# Reshaping an antibody against a Bacteroidales four helix bundle protein

A tyrosine lies where the heavy and light chains of an antibody Fv meet their target, a four helix bundle protein from Bacteroidales. To one side of it are polar and charged residues, and to the other a patch of leucine and isoleucine. All structures and binding effects described here are computed predictions rather than measurements.

Target sequence: MNSEKFATADFVNKLSIALKECNETLYWLNILHDTEYVSKEQYDSMNTDCQELLALLIASIKTTKQNKEIK

Starting antibody: VH: EVQLVESGGGLVKPGGSLKLSCTASGFYFSGSDMSWVRQTPEKRLEWVAFIKYDGSEKYYPDTVKGRFTISRDNAENTLYLQMSSLKSEDTAIYYCARNWINNPYYWGLGTTLTVSS VL: DIQMTQSPSSLSASLGGRVTITCKASQDIGYNLAWYQHKPGKGPRLLIHYAILSVPGIPSRFSGSGSGRDYSFSISNLEPEDVATYYCLQNHKGYSFGAGTKLELK

Structure prediction before any mutation:
């Protein structure tokens, strides 16, 4: 029980770190795009992938917290 | 330095037409999705148009659909809003905005449209 | 269209205090919510995107929370420069702004 609680909290923490890094990646992609360091095609591909990952990470954190509350 | 400079606002009678322009500099305009957003006299913010970087997709709320047309000239780094059949409720400050992650992010200072008899 | 109900319409709070502003969407918007600060004579400033993520460079005293239809925005350790009108924006289907919350300091 205590080890499962710590594993769930650790999982949420790791997802939150990934979320922060994804947010920073989106910010840096904007800068690289605005300075034309990446092509429009590269920007669109990476930006879309990062936004999808951001959405998945938020949903995973929500689901993990809800499952803990139900149990 | 990012700059968005709106122009073309003025006083128009109901039923009239007006075209707004927005000249952009300091960012990759032809790779950027753009929006027009207006602020009413009551200080409400209302989105009025969206256009993809290449002009392939355009979106409008029902309140202006059929009356407003967003367009862009990527060679001139200019965004446009053609407005027709203007109503008094279209009176507002109109902002040009560059989107980031589907949100208006860089904003101009606005140009004022007054629709009055 | 998705309607955003923002409350309160105005707030008065003390320096160093904490305030919370809420927005309720007419349907689930899946974290597709942003918070803006708007000061006279300037364009709005994006503070929070995706409901909970601060734009890099925004002070940590600005925060967002919520999910589904119910979202909150908080400012802690209020400073004089926080006097502004704050708006939520949904970008799930089109764009809809909340009516705004005018923040004043006592």
């Amino acid at each position: 029980m205590n080890s499962e609680k710590f594993a769930t909290a650790d999982f949420v923490n790791k997802l939150s770190i990934a979320l922060k890094e994804c947010n920073e990646t989106l910010y840096w992609l904007n800068i690289l795009h605005d300075t034309e360091y990446v092509s429009k095609e590269q920007y669109d591909s990476m930006n879309t992938d990062c936004q999808e990952l951001l959405a998945l990470l938020i949903a995973s954190i929500k689901t993990t917290k809800q499952n803990k509350e139900i149990k | 330095e990012v700059q968005l400079v709106e122009s073309g606002g003025g006083l128009v009678k109901p039923g009239g037409s007006l075209k707004l322009s927005c000249t952009a500099s300091g960012f990759y305009f032809s790779g950027s999705d753009m929006s027009w957003v207006r602020q009413t006299p009551e200080k409400r913010l209302e989105w009025v148009a969206f256009i993809k970087y290449d002009g392939s997709e355009k979106y409008y709320p029902d309140t202006v659909k059929g009356r407003f047309t967003i367009s862009r000239d990527n060679a001139e780094n200019t965004l446009y809003l053609q407005m027709s059949s203007l109503k008094s409720e279209d009176t507002a400050i109109y902002y040009c905005a560059r989107n980031w992650i589907n949100n208006p992010y860089y904003w101009g200072l606005g140009t004022t449209l007054t629709v009055s008899s | 269209d998705i309607q955003m109900t923002q409350s309160p319409s105005s707030l008065s709070a003390s320096l160093g205090g904490r305030v919370t502003i809420t927005c309720k969407a007419s349907q689930d918007i899946g974290y597709n919510l942003a918070w803006y600060q708007h000061k006279p004579g300037k364009g709005p400033r994006l503070l929070i995107h995706y409901a909970i993520l601060s734009v890099p460079g925004i002070p940590s005293r600005f925060s967002g929370s919520g999910s589904g239809r119910d979202y909150s925005f908080s400012i802690s350790n209020l400073e004089p420069e926080d006097v502004a009108t704050y708006y939520c924006l949904q970008n799930h289907k089109g764009y809809s702004f909340g009516a705004g919350t005018k923040l004043e300091l006592k």

Antibody residues carry the prefix H: (heavy) or L: (light), and target residues have none. Numbering is sequential along each chain. Each design adds replacements to the running best, initially the starting antibody, and is compared with it.

## Design 1: L:I52M and L:S54A

In CDR-L2, L:Ile52 grazes Leu19 and Ile58, while L:Ser54 hydrogen-bonds to Asn23 through its backbone. Predicted affinity is essentially unchanged, and the starting antibody remains the running best. Methionine rests against Ile58, and alanine keeps the backbone bond, which does not require a serine hydroxyl.

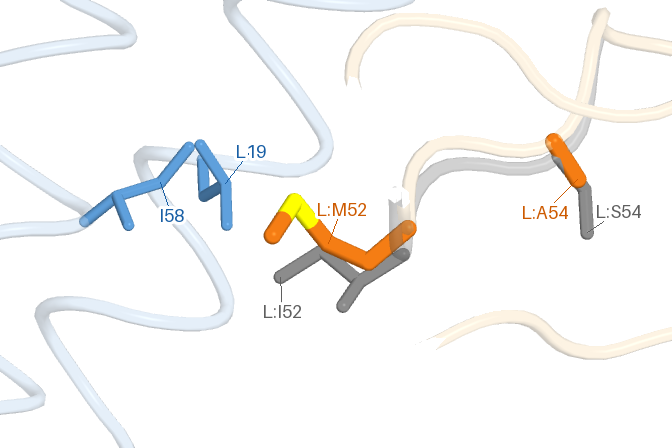
L:S54A and L:I52M near Leu19 and Ile58, with old side chains gray, new ones orange and target residues blue. In every panel, a dashed line is a polar contact in that particular model; the text counts only contacts that most of the models share.

## Design 2: H:S32F and L:Y50A

H:Ser32 in CDR-H1 has no lasting target contact, whereas L:Tyr50 in CDR-L2 covers Leu54 and Ile58. Predicted affinity decreases, and the complex cannot be modelled reliably. Alanine may leave the hydrophobic patch uncovered, though the bulky phenylalanine could also contribute.

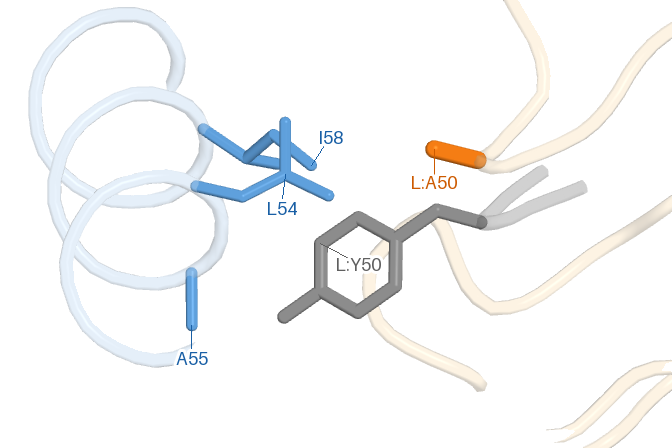
L:Y50A beside Leu54, Ala55 and Ile58.

## Design 3: H:Y106W and L:L53Y

H:Tyr106 in CDR-H3 hydrogen-bonds to Asp34, and L:Leu53 in CDR-L2 nestles among Leu19, Asn23 and Leu54. The pair decreases predicted affinity and leaves the binding geometry uncertain. Both replacements add bulk, so crowding at either position is plausible.

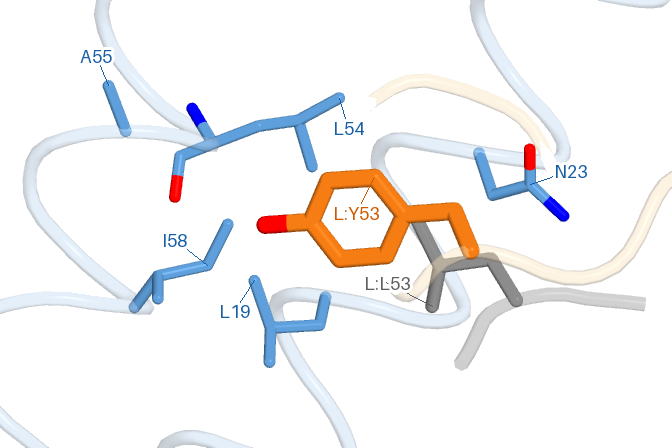
L:L53Y among Leu19, Asn23, Leu54, Ala55 and Ile58.

## Design 4: H:Y53I and L:L53V

H:Tyr53 in CDR-H2 lies against Lys40, and L:Leu53 touches Leu19, Asn23 and Leu54. Predicted affinity decreases, with no dependable placement of the antibody. With both a larger and a smaller substitute faring poorly, leucine's shape may matter here, but losing the ring against Lys40 is another explanation.

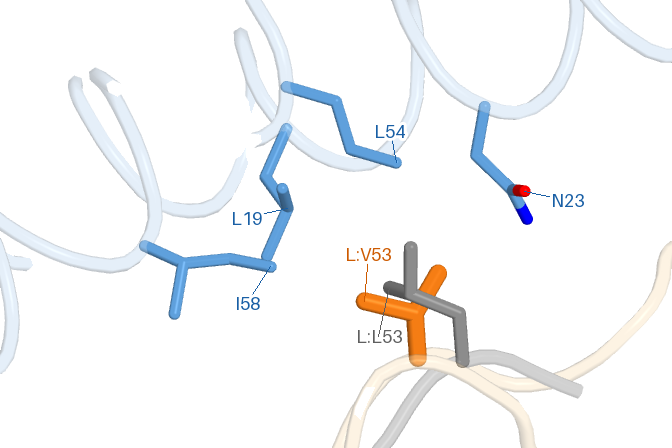
L:L53V with Leu19, Asn23, Leu54 and Ile58.

## Design 5: H:G31D and L:Y31F

The backbone of H:Gly31 in CDR-H1 hydrogen-bonds to Lys40, while L:Tyr31 in CDR-L1 leans on Ile58 and Lys62. Predicted affinity holds steady, so neither replacement is kept.

Aspartate forms a salt bridge with Lys40 and a hydrogen bond to His33. Phenylalanine preserves the ring's packing, and L:Asp28 gains a salt bridge to Lys62. These charge pairs may only repay the cost of shedding water.

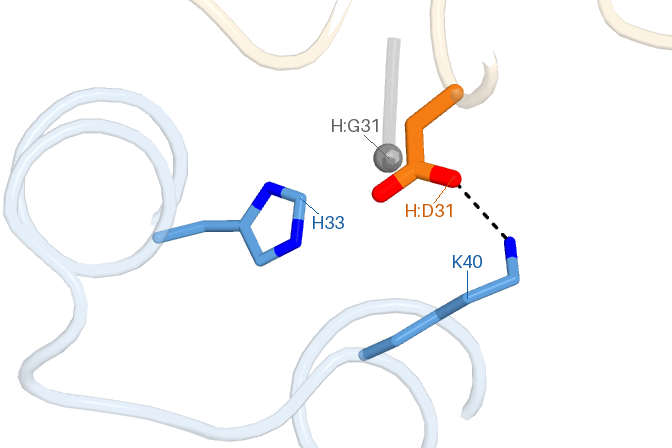
H:G31D beside His33 and Lys40.

## Design 6: H:Y106K and L:H49N

H:Tyr106 hydrogen-bonds to Asp34, and the framework residue L:His49 does the same with Asn23. Here predicted affinity decreases, and no convincing complex emerges. Either bond could be disrupted: lysine is more flexible than tyrosine, and asparagine has less reach than histidine.

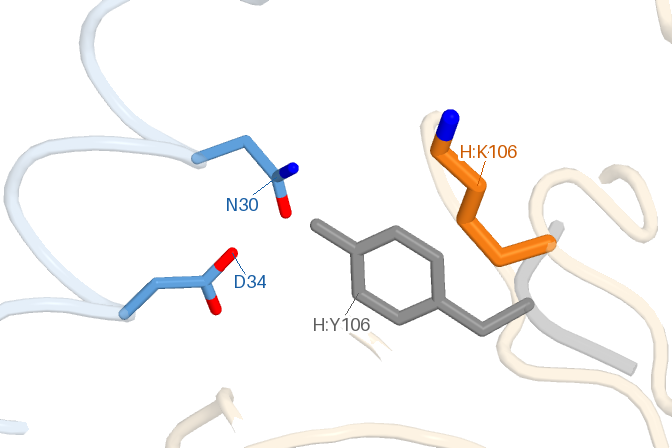
H:Y106K near Asn30 and Asp34.

## Design 7: H:Y106K and L:Y31F

This design replaces H:Tyr106, which bonds to Asp34, together with L:Tyr31, which touches Ile58 and Lys62. Predicted affinity stays about level, and the running best stands.

Phenylalanine retains the packing. Lysine finds no stable partner despite the nearby aspartate, and H:Ile101 loses touch with Gln51. Since H:Y106K is tolerated here, L:H49N becomes the likelier cause of the decrease in Design 6.

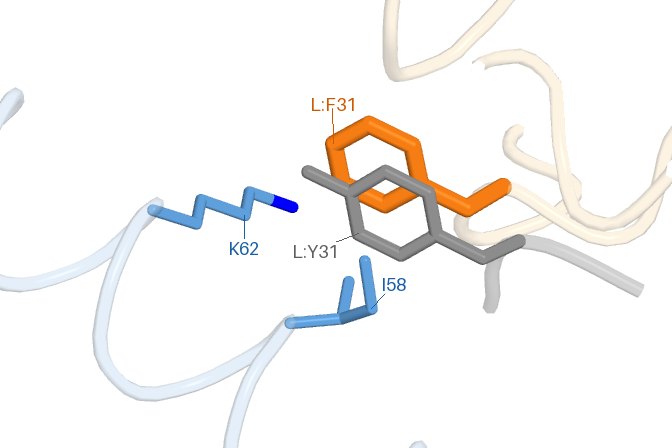
L:Y31F against Ile58 and Lys62.

## Design 8: H:S32N and H:R98N

H:Ser32 has no persistent contact, while H:Arg98 in CDR-H3 hydrogen-bonds to Asn30 and forms a salt bridge with Asp34. Predicted affinity increases, making this the running best.

H:Asn98 makes no steady contact, but H:Asn32 hydrogen-bonds to Asp34. H:Phe27 now packs against that aspartate too, and H:Tyr28 bonds to it backbone to backbone. Removing the long arginine may let CDR-H1 settle closer, although the two replacements cannot be credited separately.

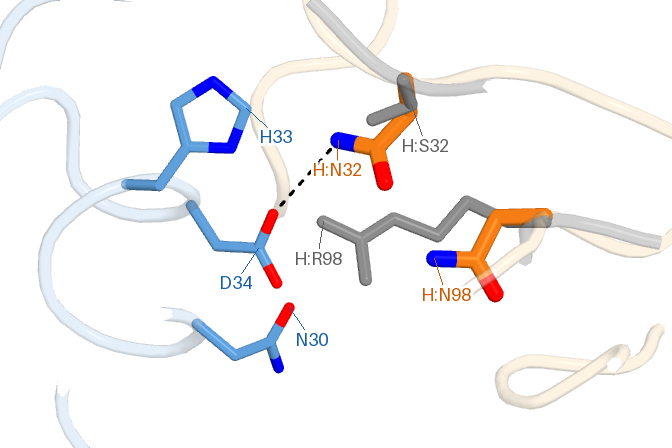
H:R98N and H:S32N near Asn30, His33 and Asp34.

## Design 9: H:W100F and L:G30S

H:Trp100 in CDR-H3 spreads across Leu26, Tyr27 and Asn30, and L:Gly30 in CDR-L1 has no regular target contact. Predicted affinity decreases sharply, without a trustworthy binding arrangement. Phenylalanine probably covers too little of this surface, though replacing glycine could also strain its loop.

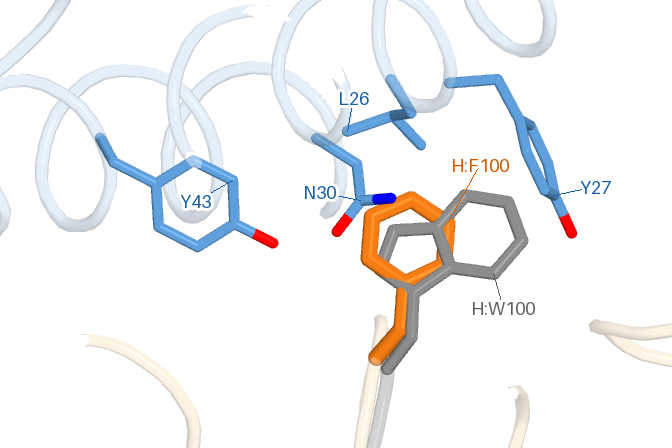
H:W100F with Leu26, Tyr27, Asn30 and Tyr43.

## Design 10: H:Y105W and L:Y50L

H:Tyr105 in CDR-H3 only brushes Tyr27 and Asn30, while L:Tyr50 rests on Leu54 and Ile58. A large decrease in predicted affinity follows, and the antibody's position is unresolved. Leucine is hydrophobic but lacks tyrosine's flat face, which may matter here. The larger tryptophan might also disturb CDR-H3.

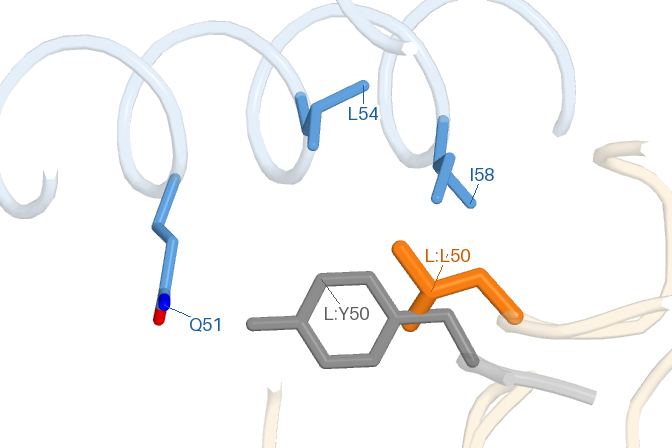
L:Y50L near Gln51, Leu54 and Ile58.

## Design 11: L:Y31V and L:Y50D

In the running best, both tyrosines touch Ile58, and L:Tyr50 also reaches Leu54. Predicted affinity decreases steeply, and the modelled complex is unreliable. The likely problem is that the hydrophobic patch loses both rings and faces a charged aspartate instead.

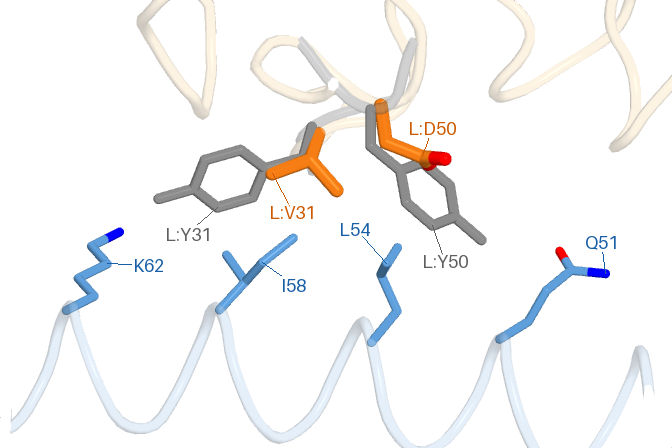
L:Y50D and L:Y31V laid onto the earlier design's pose, with Gln51, Leu54, Ile58 and Lys62.

## Design 12: H:G31Q and L:Y50I

H:Gly31 offers its backbone to Lys40, and L:Tyr50 covers Leu54 and Ile58. Predicted affinity decreases greatly, with no well-defined complex. Every design that removes L:Tyr50 has fared poorly, suggesting a need for its ring, though a second replacement always accompanies the change.

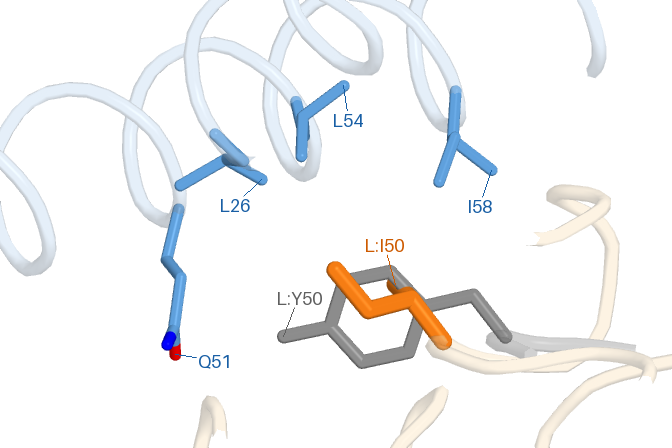
L:Y50I among Leu26, Gln51, Leu54 and Ile58.

## Design 13: H:Y28F and H:W100F

H:Tyr28 in CDR-H1 lies along His33, Asp34 and Glu36, with a backbone bond to Asp34. H:Trp100 covers Leu26, Tyr27 and Asn30. The result is a large decrease in predicted affinity and an uncertain pose. H:W100F is shared with Design 9, which casts suspicion on the smaller ring there.

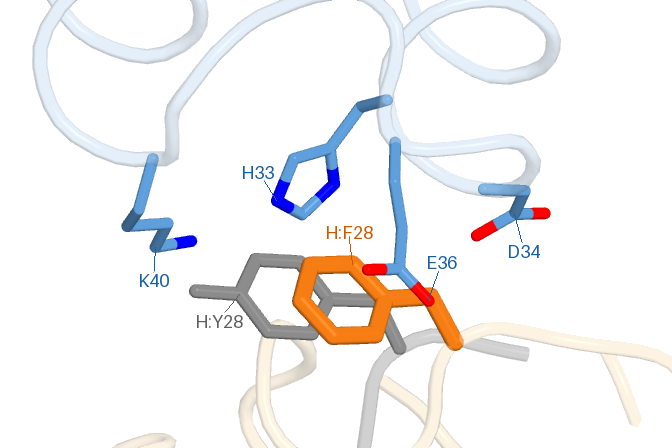
H:Y28F beside His33, Asp34, Glu36 and Lys40.

## Design 14: H:Y28F and L:P56L

H:Tyr28 contacts His33, Asp34 and Glu36, while L:Pro56 in CDR-L2 touches Glu24 and Tyr27. Predicted affinity increases, and this becomes the running best.

Phenylalanine keeps the tyrosine's contacts, including the backbone bond, which further implicates H:W100F in Design 13. Leucine retains proline's partners and reaches Trp28. That added hydrophobic packing is a plausible source of the gain, but neither replacement is tested alone.

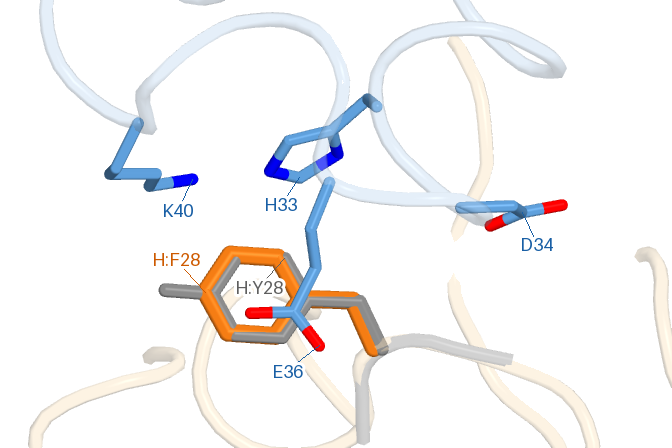
H:Y28F with His33, Asp34, Glu36 and Lys40.

## Design 15: L:Y31W and L:L56I

L:Tyr31 rests on Ile58, and L:Leu56 spans Glu24, Tyr27 and Trp28. There is little change in predicted affinity, so the running best is retained. Tryptophan extends from Ile58 to Ala59 and Lys62, and L:Ser67 also meets Lys62, but isoleucine loses Trp28. The gains and the loss may cancel.

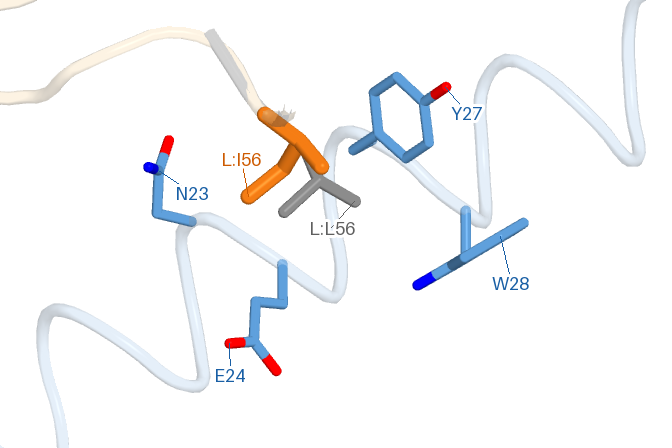
L:L56I near Asn23, Glu24, Tyr27 and Trp28.

## Design 16: L:I52L and L:L56Y

L:Ile52 now packs against Ile58, while L:Leu56 contacts Glu24, Tyr27 and Trp28. Predicted affinity increases, and both replacements enter the running best.

Each new side chain keeps its predecessor's partners. Elsewhere, H:Asn102 gains a hydrogen bond to Gln51, and L:Tyr50 meets Ala55. A tyrosine ring may fit the aromatic Tyr27 and Trp28 better, although L:I52L or a small shift of the whole interface could contribute.

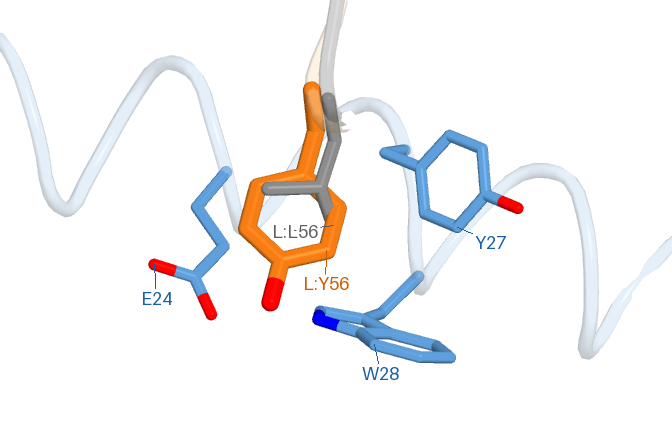
L:L56Y against Glu24, Tyr27 and Trp28.

## Design 17: H:F28Y and H:G31E

H:Phe28 touches His33, Asp34 and Glu36 and bonds to the Asp34 backbone, while H:Gly31 bonds to Lys40. Predicted affinity decreases substantially, and the pair is dropped.

Glutamate hydrogen-bonds to His33 and packs against it and Lys40, but the backbone bond to Lys40 disappears. Tyrosine loses Asp34, and H:Asn102 loses Gln51. Because tyrosine did bond to Asp34 in Design 8, the glutamate may be displacing the loop.

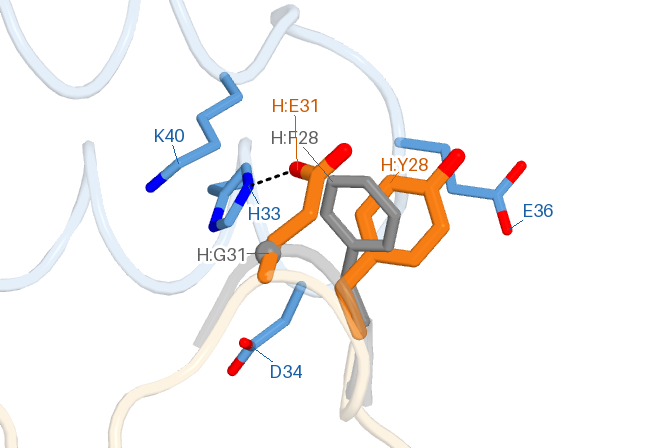
H:F28Y and H:G31E with His33, Asp34, Glu36 and Lys40.

## The resulting antibody

Design 16 is the overall best, with a confidently modelled interface and a large increase in predicted affinity over the start. It carries H:Y28F, H:S32N, H:R98N, L:I52L and L:P56Y.

Final antibody: VH: EVQLVESGGGLVKPGGSLKLSCTASGFFFSGNDMSWVRQTPEKRLEWVAFIKYDGSEKYYPDTVKGRFTISRDNAENTLYLQMSSLKSEDTAIYYCANNWINNPYYWGLGTTLTVSS VL: DIQMTQSPSSLSASLGGRVTITCKASQDIGYNLAWYQHKPGKGPRLLIHYALLSVYGIPSRFSGSGSGRDYSFSISNLEPEDVATYYCLQNHKGYSFGAGTKLELK

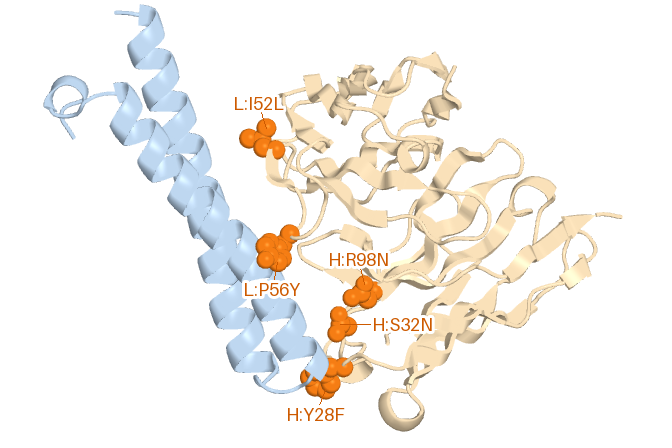
The whole final complex, with the target pale blue, the antibody pale orange and side chains that differ from the start as orange spheres.

## What this target wants from a binder

The predictions favor broad rings on the helical face: tryptophan at H:100 over Leu26, Tyr27 and Asn30, tyrosine at L:50 against Ile58, and tyrosine at L:56 beside Tyr27 and Trp28. They also favor keeping L:Leu53 against Leu19 and Leu54, and L:His49 bonded to Asn23. Position L:31 accepts any of the aromatic side chains tried.

At the polar end, the models favor close backbone contact, with H:Phe28 bonded to Asp34 and H:Gly31 to Lys40. Short, neutral asparagines at H:32 and H:98 together suit this arrangement, though neither holds a steady contact in the final model.

The predictions argue against shrinking H:Trp100, removing the ring at L:50, resizing L:Leu53 or placing a long side chain at H:31, with the caution that every replacement was tested in a pair. Salt bridges alone are a poor guide: a design that adds them leaves predicted affinity level, while one that gives up a bridge increases it.